# Substitutions in a nanobody against a muconolactone isomerase domain-containing protein

A phenylalanine sits on a β-strand of the target, a muconolactone isomerase domain-containing protein from Actinomycetes, with methionines on the helices nearby. This stretch of strand and helix was the site considered for a series of mutants of a 126-residue nanobody, the binder.

Target sequence: MRMMLRLQVPAEAGSQAMRAGRIGPLMQDLMKRVQPEAAYFHEQNGMRGASIVFDLESPALMPAIAEPLYQELGATVEFLPVMNMEDMQQALAEVQPDS

Starting binder sequence: EVQLLESGGGEVQPGGSLRLSCAASGFTSSLKMMSWYRQAPGKQREWVSTIVIGWFPFYAESVKGRFTISRDNAKNTLYLQMSSLRAEDTAVYYCAAGKSAVIEGDTFPEKDMDYWGQGTLVTVKP

Nothing was measured in the laboratory; all structures and effects on binding were computed predictions. Residues are numbered sequentially along each chain, without an antibody numbering scheme. Every substitution was in one of the binder's three complementarity-determining regions (CDRs). Each mutant was made from, and compared with, the running best, which at first was the starting design.

## V102W and D106E

Relative to the running best, the mutant carrying V102W and D106E was predicted to bind worse. Both substitutions enlarged CDR3 side chains, turning a valine into a bulky tryptophan and lengthening an acidic residue by one carbon. Neither the start nor the mutant could be placed reliably on the target, so contacts could not explain the loss.

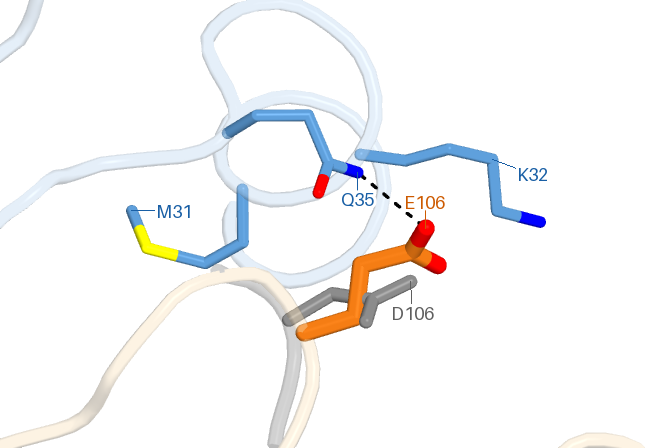
D106E is shown with the old side chain in gray, the new one in orange, and target Met31, Lys32 and Gln35 in blue. Dashes in these pictures mark polar contacts in a single prediction; a bond that most other predictions lack is treated as absent in the text.

## I103L

I103L left predicted binding about unchanged and was not kept. Although the start had no dependable placement, the mutant did: Leu103 in CDR3 lay against target Met31 and Ala39 and formed a backbone-to-backbone hydrogen bond with Ala39. Leucine and isoleucine are hydrophobic isomers, which may be why they served similarly beside these nonpolar residues.

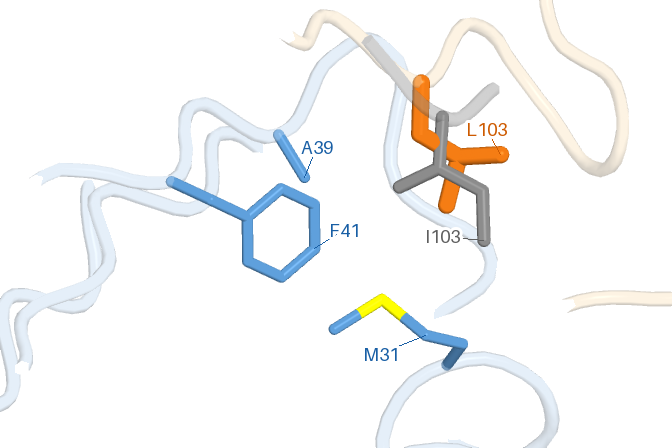
I103L is shown with target Met31, Ala39 and Phe41.

## A101F

Given A101F, the binder was expected to bind the target worse. The substitution replaced a methyl group in CDR3 with a large aromatic side chain. Crowding was a possible cause, but the binding geometry was uncertain both before and after.

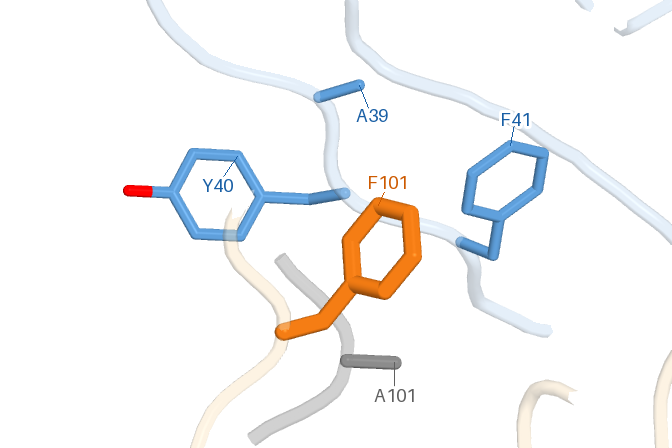
A101F is shown beside target Ala39, Tyr40 and Phe41.

## E104R

Swapping in E104R made the nanobody a far stronger predicted binder, and this mutant became the running best. The previously uncertain complex now had a defined arrangement, with Arg104 of CDR3 resting against target Ala38. The preceding residue on that target strand is Glu37, so exchanging a negative charge for a positive one may have suited the local electrostatics, although no salt bridge from Arg104 was seen.

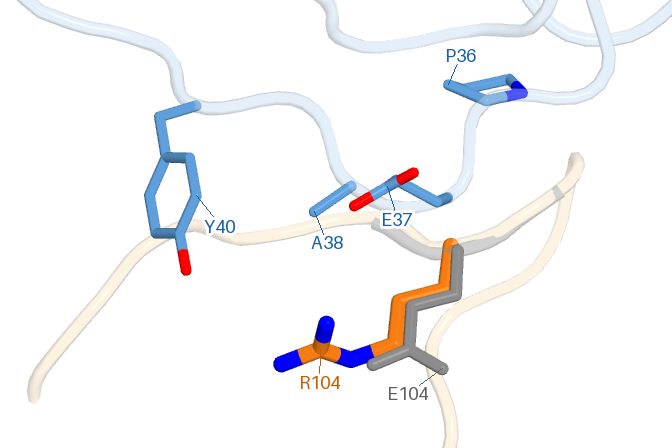
E104R is shown with target Pro36, Glu37, Ala38 and Tyr40.

## G54K

Benchmarked against the running best, the G54K mutant ranked far lower for predicted binding. Gly54 in CDR2 had only grazed target Met18 and Arg48, and with lysine there the binder could no longer be placed reliably. The position may have lacked room for a long side chain, or needed a backbone shape that glycine adopts most easily.

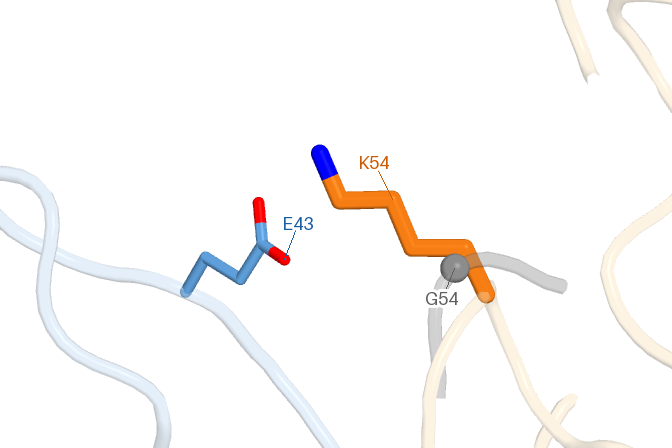
G54K is shown with target Glu43.

## I103P

With I103P, the binder fell far below the running best in predicted binding. Ile103 had nestled against target Met31, Ala39 and Phe41 while its backbone hydrogen-bonded to that of Ala39. The mutant had no well-defined docking. Proline lacks an amide hydrogen and restricts the backbone, so it probably disrupted the pairing of CDR3 with the target strand.

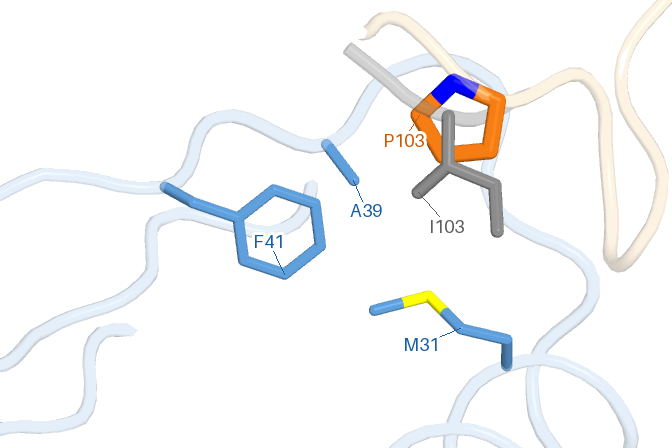
I103P is shown among target Met31, Ala39 and Phe41.

## L31I and V52I

Relative to the running best, the mutant with L31I and V52I was predicted to bind better, and both substitutions were carried forward with E104R. Binder position 31, in CDR1, made no consistent target contact as either residue. Position 52, in CDR2, touched target Phe41 as both valine and isoleucine. The extra carbon may have filled the space beside that ring more fully, but neither substitution was tested alone, so the gain belonged to the pair.

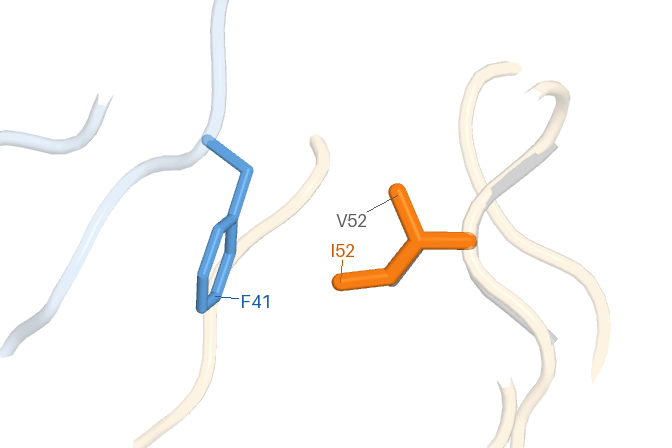
V52I is shown beside target Phe41.

## R104Y

R104Y greatly weakened predicted binding. Tyr104 lay against target Ala38 just as Arg104 had, so the contacts did not account for the difference. Arginine had now outperformed both an acidic residue and a large neutral one, suggesting that its positive charge mattered more than bulk.

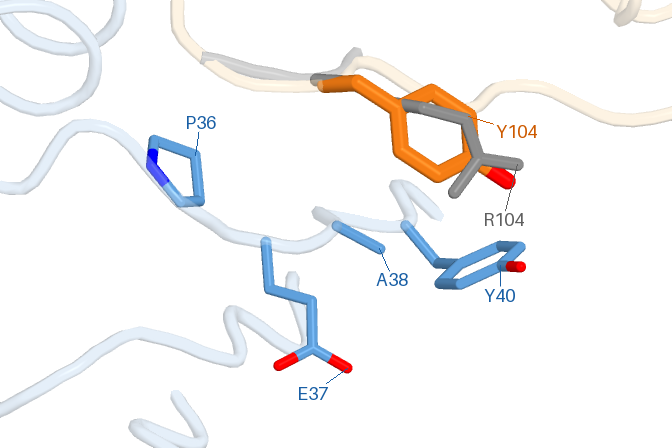
R104Y is shown with target Pro36, Glu37, Ala38 and Tyr40.

## Y59W and D106P

Given Y59W and D106P, the binder was expected to bind worse. Position 59 in CDR2 kept its hydrogen bond to target Gln28, a backbone interaction that did not require tyrosine. In CDR3, Asp106 had leaned on target Met31 and Lys32, whereas Pro106 met Lys32 and Gln35. Leaving Met31 or stiffening the loop may have been costly, though the tryptophan could also have contributed.

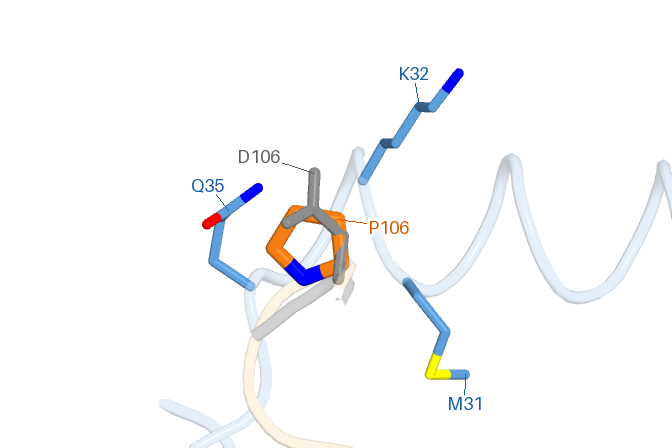
D106P is shown with target Met31, Lys32 and Gln35.

## F56R

Swapping in F56R left a far weaker predicted binder. Phe56 in CDR2 had covered target Ile23, Gly24, Met27 and Phe41, a nonpolar patch spanning helix and strand. With arginine, no reliable complex emerged. Burying a charge without a partner is expensive, which plausibly made arginine unsuitable here.

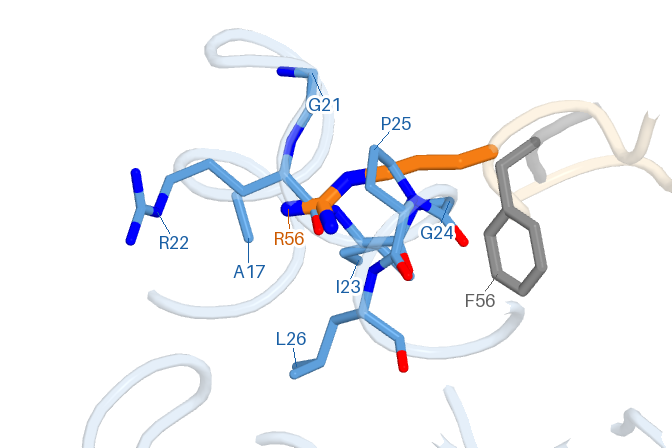
F56R is shown on the earlier design's pose, with target Ala17, Gly21, Arg22, Ile23, Gly24, Pro25 and Leu26.

## F56Y

Benchmarked against the running best, the F56Y mutant ranked lower for predicted binding. Tyr56 stayed in touch with target Ile23 and Gly24 but traded Met27 and Phe41 for Met18 and Gly21, while binder Trp55 gained contact with Met27. The added hydroxyl may have pushed the ring into a less favorable position, for which the new tryptophan contact did not compensate.

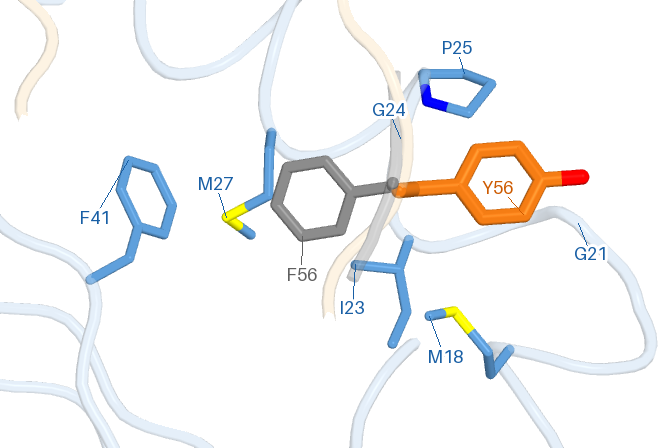
F56Y is shown with target Met18, Gly21, Ile23, Gly24, Pro25, Met27 and Phe41.

## G54E and I103L

With G54E and I103L, the binder was predicted to rank far below the running best. Glu54 made a backbone hydrogen bond to target Arg48, and Leu103 added target Phe41 to the existing contacts with Met31 and Ala39. Elsewhere, binder Lys64 moved away from the like charge of target Lys32, but Arg104 left target Ala38 and binder Gly105 lost its backbone hydrogen bond with target Pro36.

Because I103L had been about neutral in the starting design and G54K very damaging, losing Gly54 was the likelier cause. Poor results with both charges pointed to size or backbone shape.

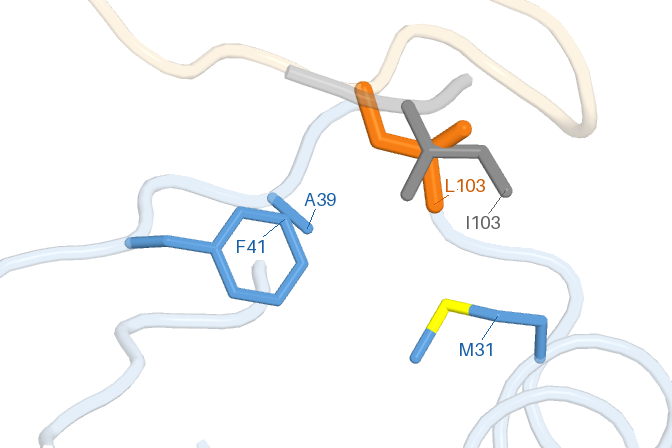
I103L is shown beside target Met31, Ala39 and Phe41.

## G105N

Relative to the running best, G105N was predicted to bind worse. Asn105 in CDR3 preserved the backbone hydrogen bond with target Pro36 and also touched Gln35, while binder Phe56 reached target Met18. These added contacts did not explain the decline.

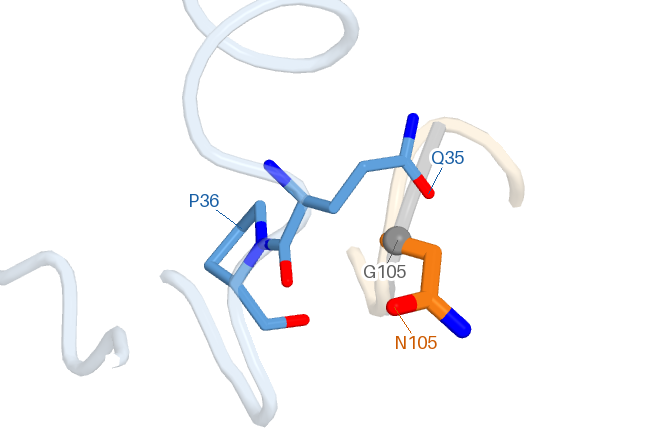
G105N is shown with target Gln35 and Pro36.

## F56M and F58R

Together, F56M and F58R greatly weakened predicted binding. Phe56 had occupied its nonpolar patch, and Phe58, also in CDR2, had rested on target Met27, Gln28 and Phe41. The mutant could not be docked with confidence. Removing both rings while introducing a charge probably spoiled the fit to this largely hydrophobic surface, though the two effects could not be separated.

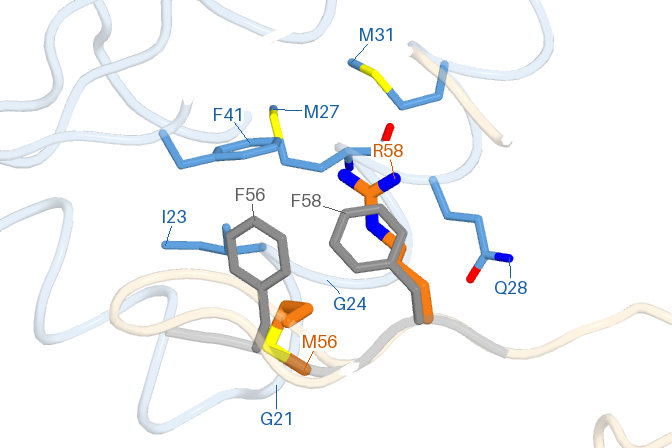
F56M and F58R are shown on the earlier design's pose, with target Gly21, Ile23, Gly24, Met27, Gln28, Met31 and Phe41.

## D106G

Given D106G, the binder was expected to bind worse. Asp106 had lain against target Met31 and Lys32, but glycine made no lasting contact. Binder Phe58 and Tyr59 also lost target Gln28, and Ile103 lost target Met31, although Arg104 gained a hydrogen bond to target Tyr40. All the lost contacts were with helical residues, suggesting that aspartate helped seat the binder on that side of the site.

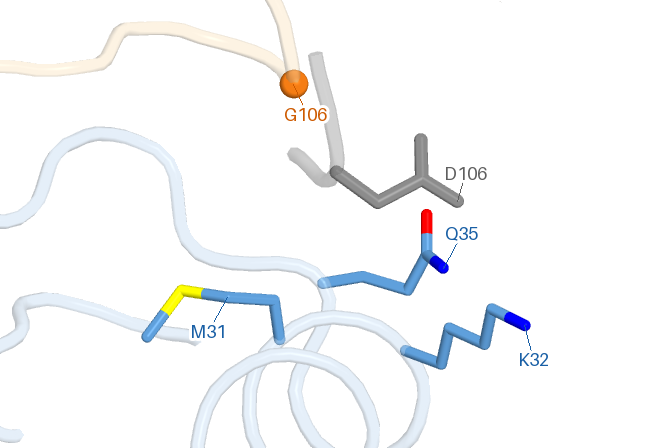
D106G is shown with target Met31, Lys32 and Gln35.

## F58Y and I103F

Swapping in F58Y and I103F produced a weaker predicted binder. Tyr58 kept target Gln28 but exchanged Met27 and Phe41 for Met31. Phe103 retained target Met31 and the backbone bond to Ala39, while its packing shifted from Ala39 to Pro36.

Binder Trp55 gained target Met27, but Tyr59 lost its bond to target Gln28, framework Glu61 its salt bridge with target Lys32, and Asp106 its contact with target Met31. The two larger side chains may have displaced the binder from the helix.

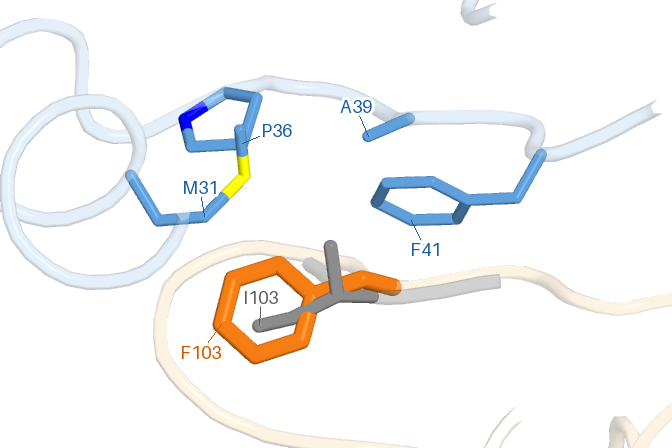
I103F is shown with target Met31, Pro36, Ala39 and Phe41.

## F58D and G105P

Benchmarked against the running best, the mutant with F58D and G105P ranked about equally for predicted binding and was not kept. Asp58 gave up the ring's packing and merely brushed target Gln28. Pro105 touched target Glu37 in place of the backbone bond to Pro36. Binder Phe56 lost target Ile23, and the Tyr59 hydrogen bond and Glu61 salt bridge disappeared, while Trp55 gained target Met27. The contacts did not explain why so many losses were tolerated; one substitution may have offset the other.

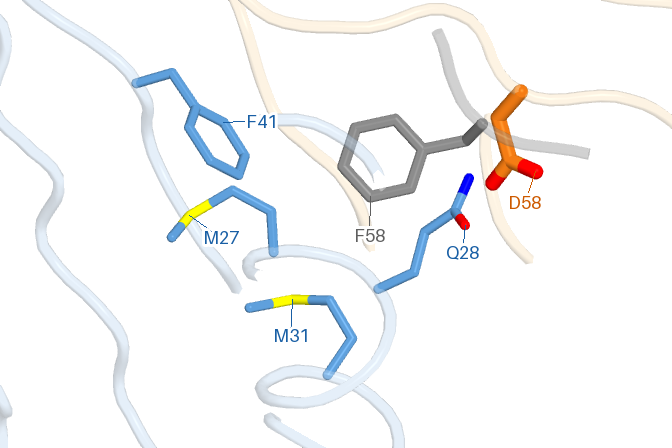
F58D is shown with target Met27, Gln28, Met31 and Phe41.

## I103F

With I103F alone, the binder ranked below the running best in predicted binding. Phe103 again lay on target Met31 and Pro36 and kept the backbone bond to Ala39. Binder Ala101 lost its backbone hydrogen bond with target Phe41, and Asp106 lost target Met31, although binder Lys64 no longer sat near target Lys32. The ring was probably too large for a space that accepted isoleucine or leucine.

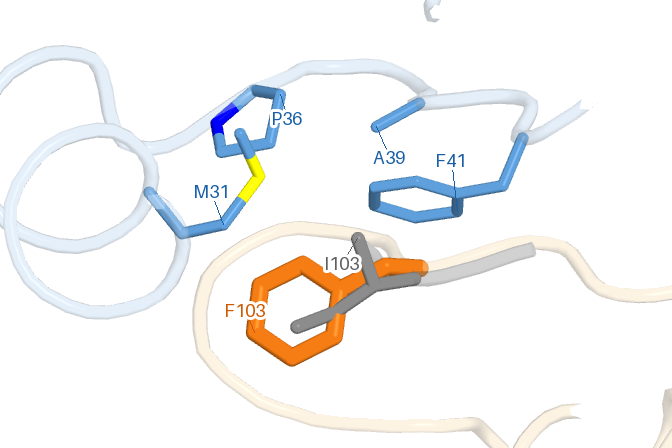
I103F is shown among target Met31, Pro36, Ala39 and Phe41.

## F56G

Relative to the running best, F56G was predicted to bind far better, and it was kept. Where phenylalanine had covered target Ile23, Gly24, Met27 and Phe41, Gly56 only skimmed Met18 and Gly24. Binder Phe58 lost target Phe41, but Trp55 gained target Met27 and, in this complex, also lay against Ile23, Phe41, Arg48 and Gly49.

Glycine may have supplied the room or flexibility for the neighboring tryptophan to settle into the nonpolar patch, which the larger residues tried at position 56 could not. The Met27 contact alone was not a sufficient explanation, since it had also appeared in mutants that did not improve.

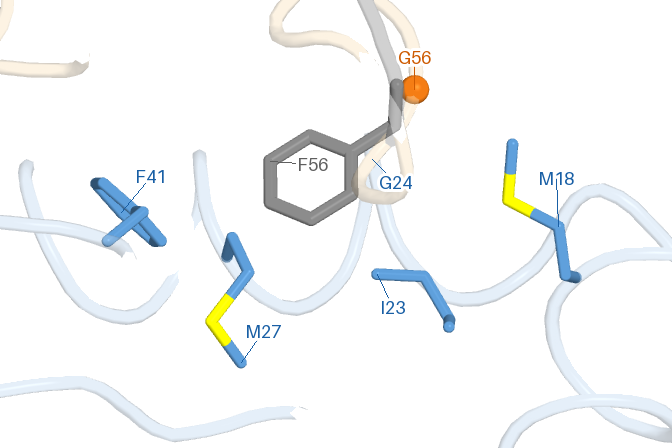
F56G is shown with target Met18, Ile23, Gly24, Met27 and Phe41.

## L31I, V52I, F56G and E104R together

The best design of the series carried L31I, V52I, F56G and E104R. It ranked far above the start for predicted binding, and its interface was modelled with confidence.

Final binder sequence: EVQLLESGGGEVQPGGSLRLSCAASGFTSSIKMMSWYRQAPGKQREWVSTIIIGWGPFYAESVKGRFTISRDNAKNTLYLQMSSLRAEDTAVYYCAAGKSAVIRGDTFPEKDMDYWGQGTLVTVKP

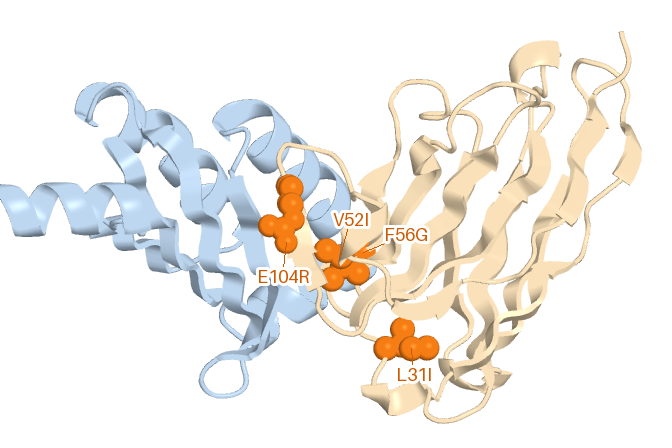
The final complex is shown with the target in pale blue, the binder in pale orange, and side chains that differ from the start as orange spheres.

## What the predictions favored

Along the target strand, the predictions favored a CDR3 that paired backbone to backbone, with binder Ala101, Ile103 and Gly105 bonded to target Phe41, Ala39 and Pro36, respectively. They preferred a small residue at 101, a branched aliphatic one at 103 and, strongly, arginine at 104. Val102 lay against target Tyr40, while Asp106 rested on target Met31 and Lys32 and hydrogen-bonded to Gln35.

In CDR2, the favored arrangement placed aliphatic Ile52 against target Phe41 and aromatic Trp55 across the nonpolar patch, flanked by glycines at 54 and 56. Binder Phe58, Tyr59 and framework Glu61 added contacts to the target helix, although one double mutant gave up most of these without a clear penalty.

The substitutions to avoid, according to the predictions, were long charged residues at 54, large side chains at 56, phenylalanine at 101 or 103, proline at 103, glutamate or tyrosine at 104, asparagine at 105 and glycine at 106. Added bulk seldom helped, and the best predicted binder combined a paired CDR3 backbone with room for its CDR2 tryptophan beside target Phe41.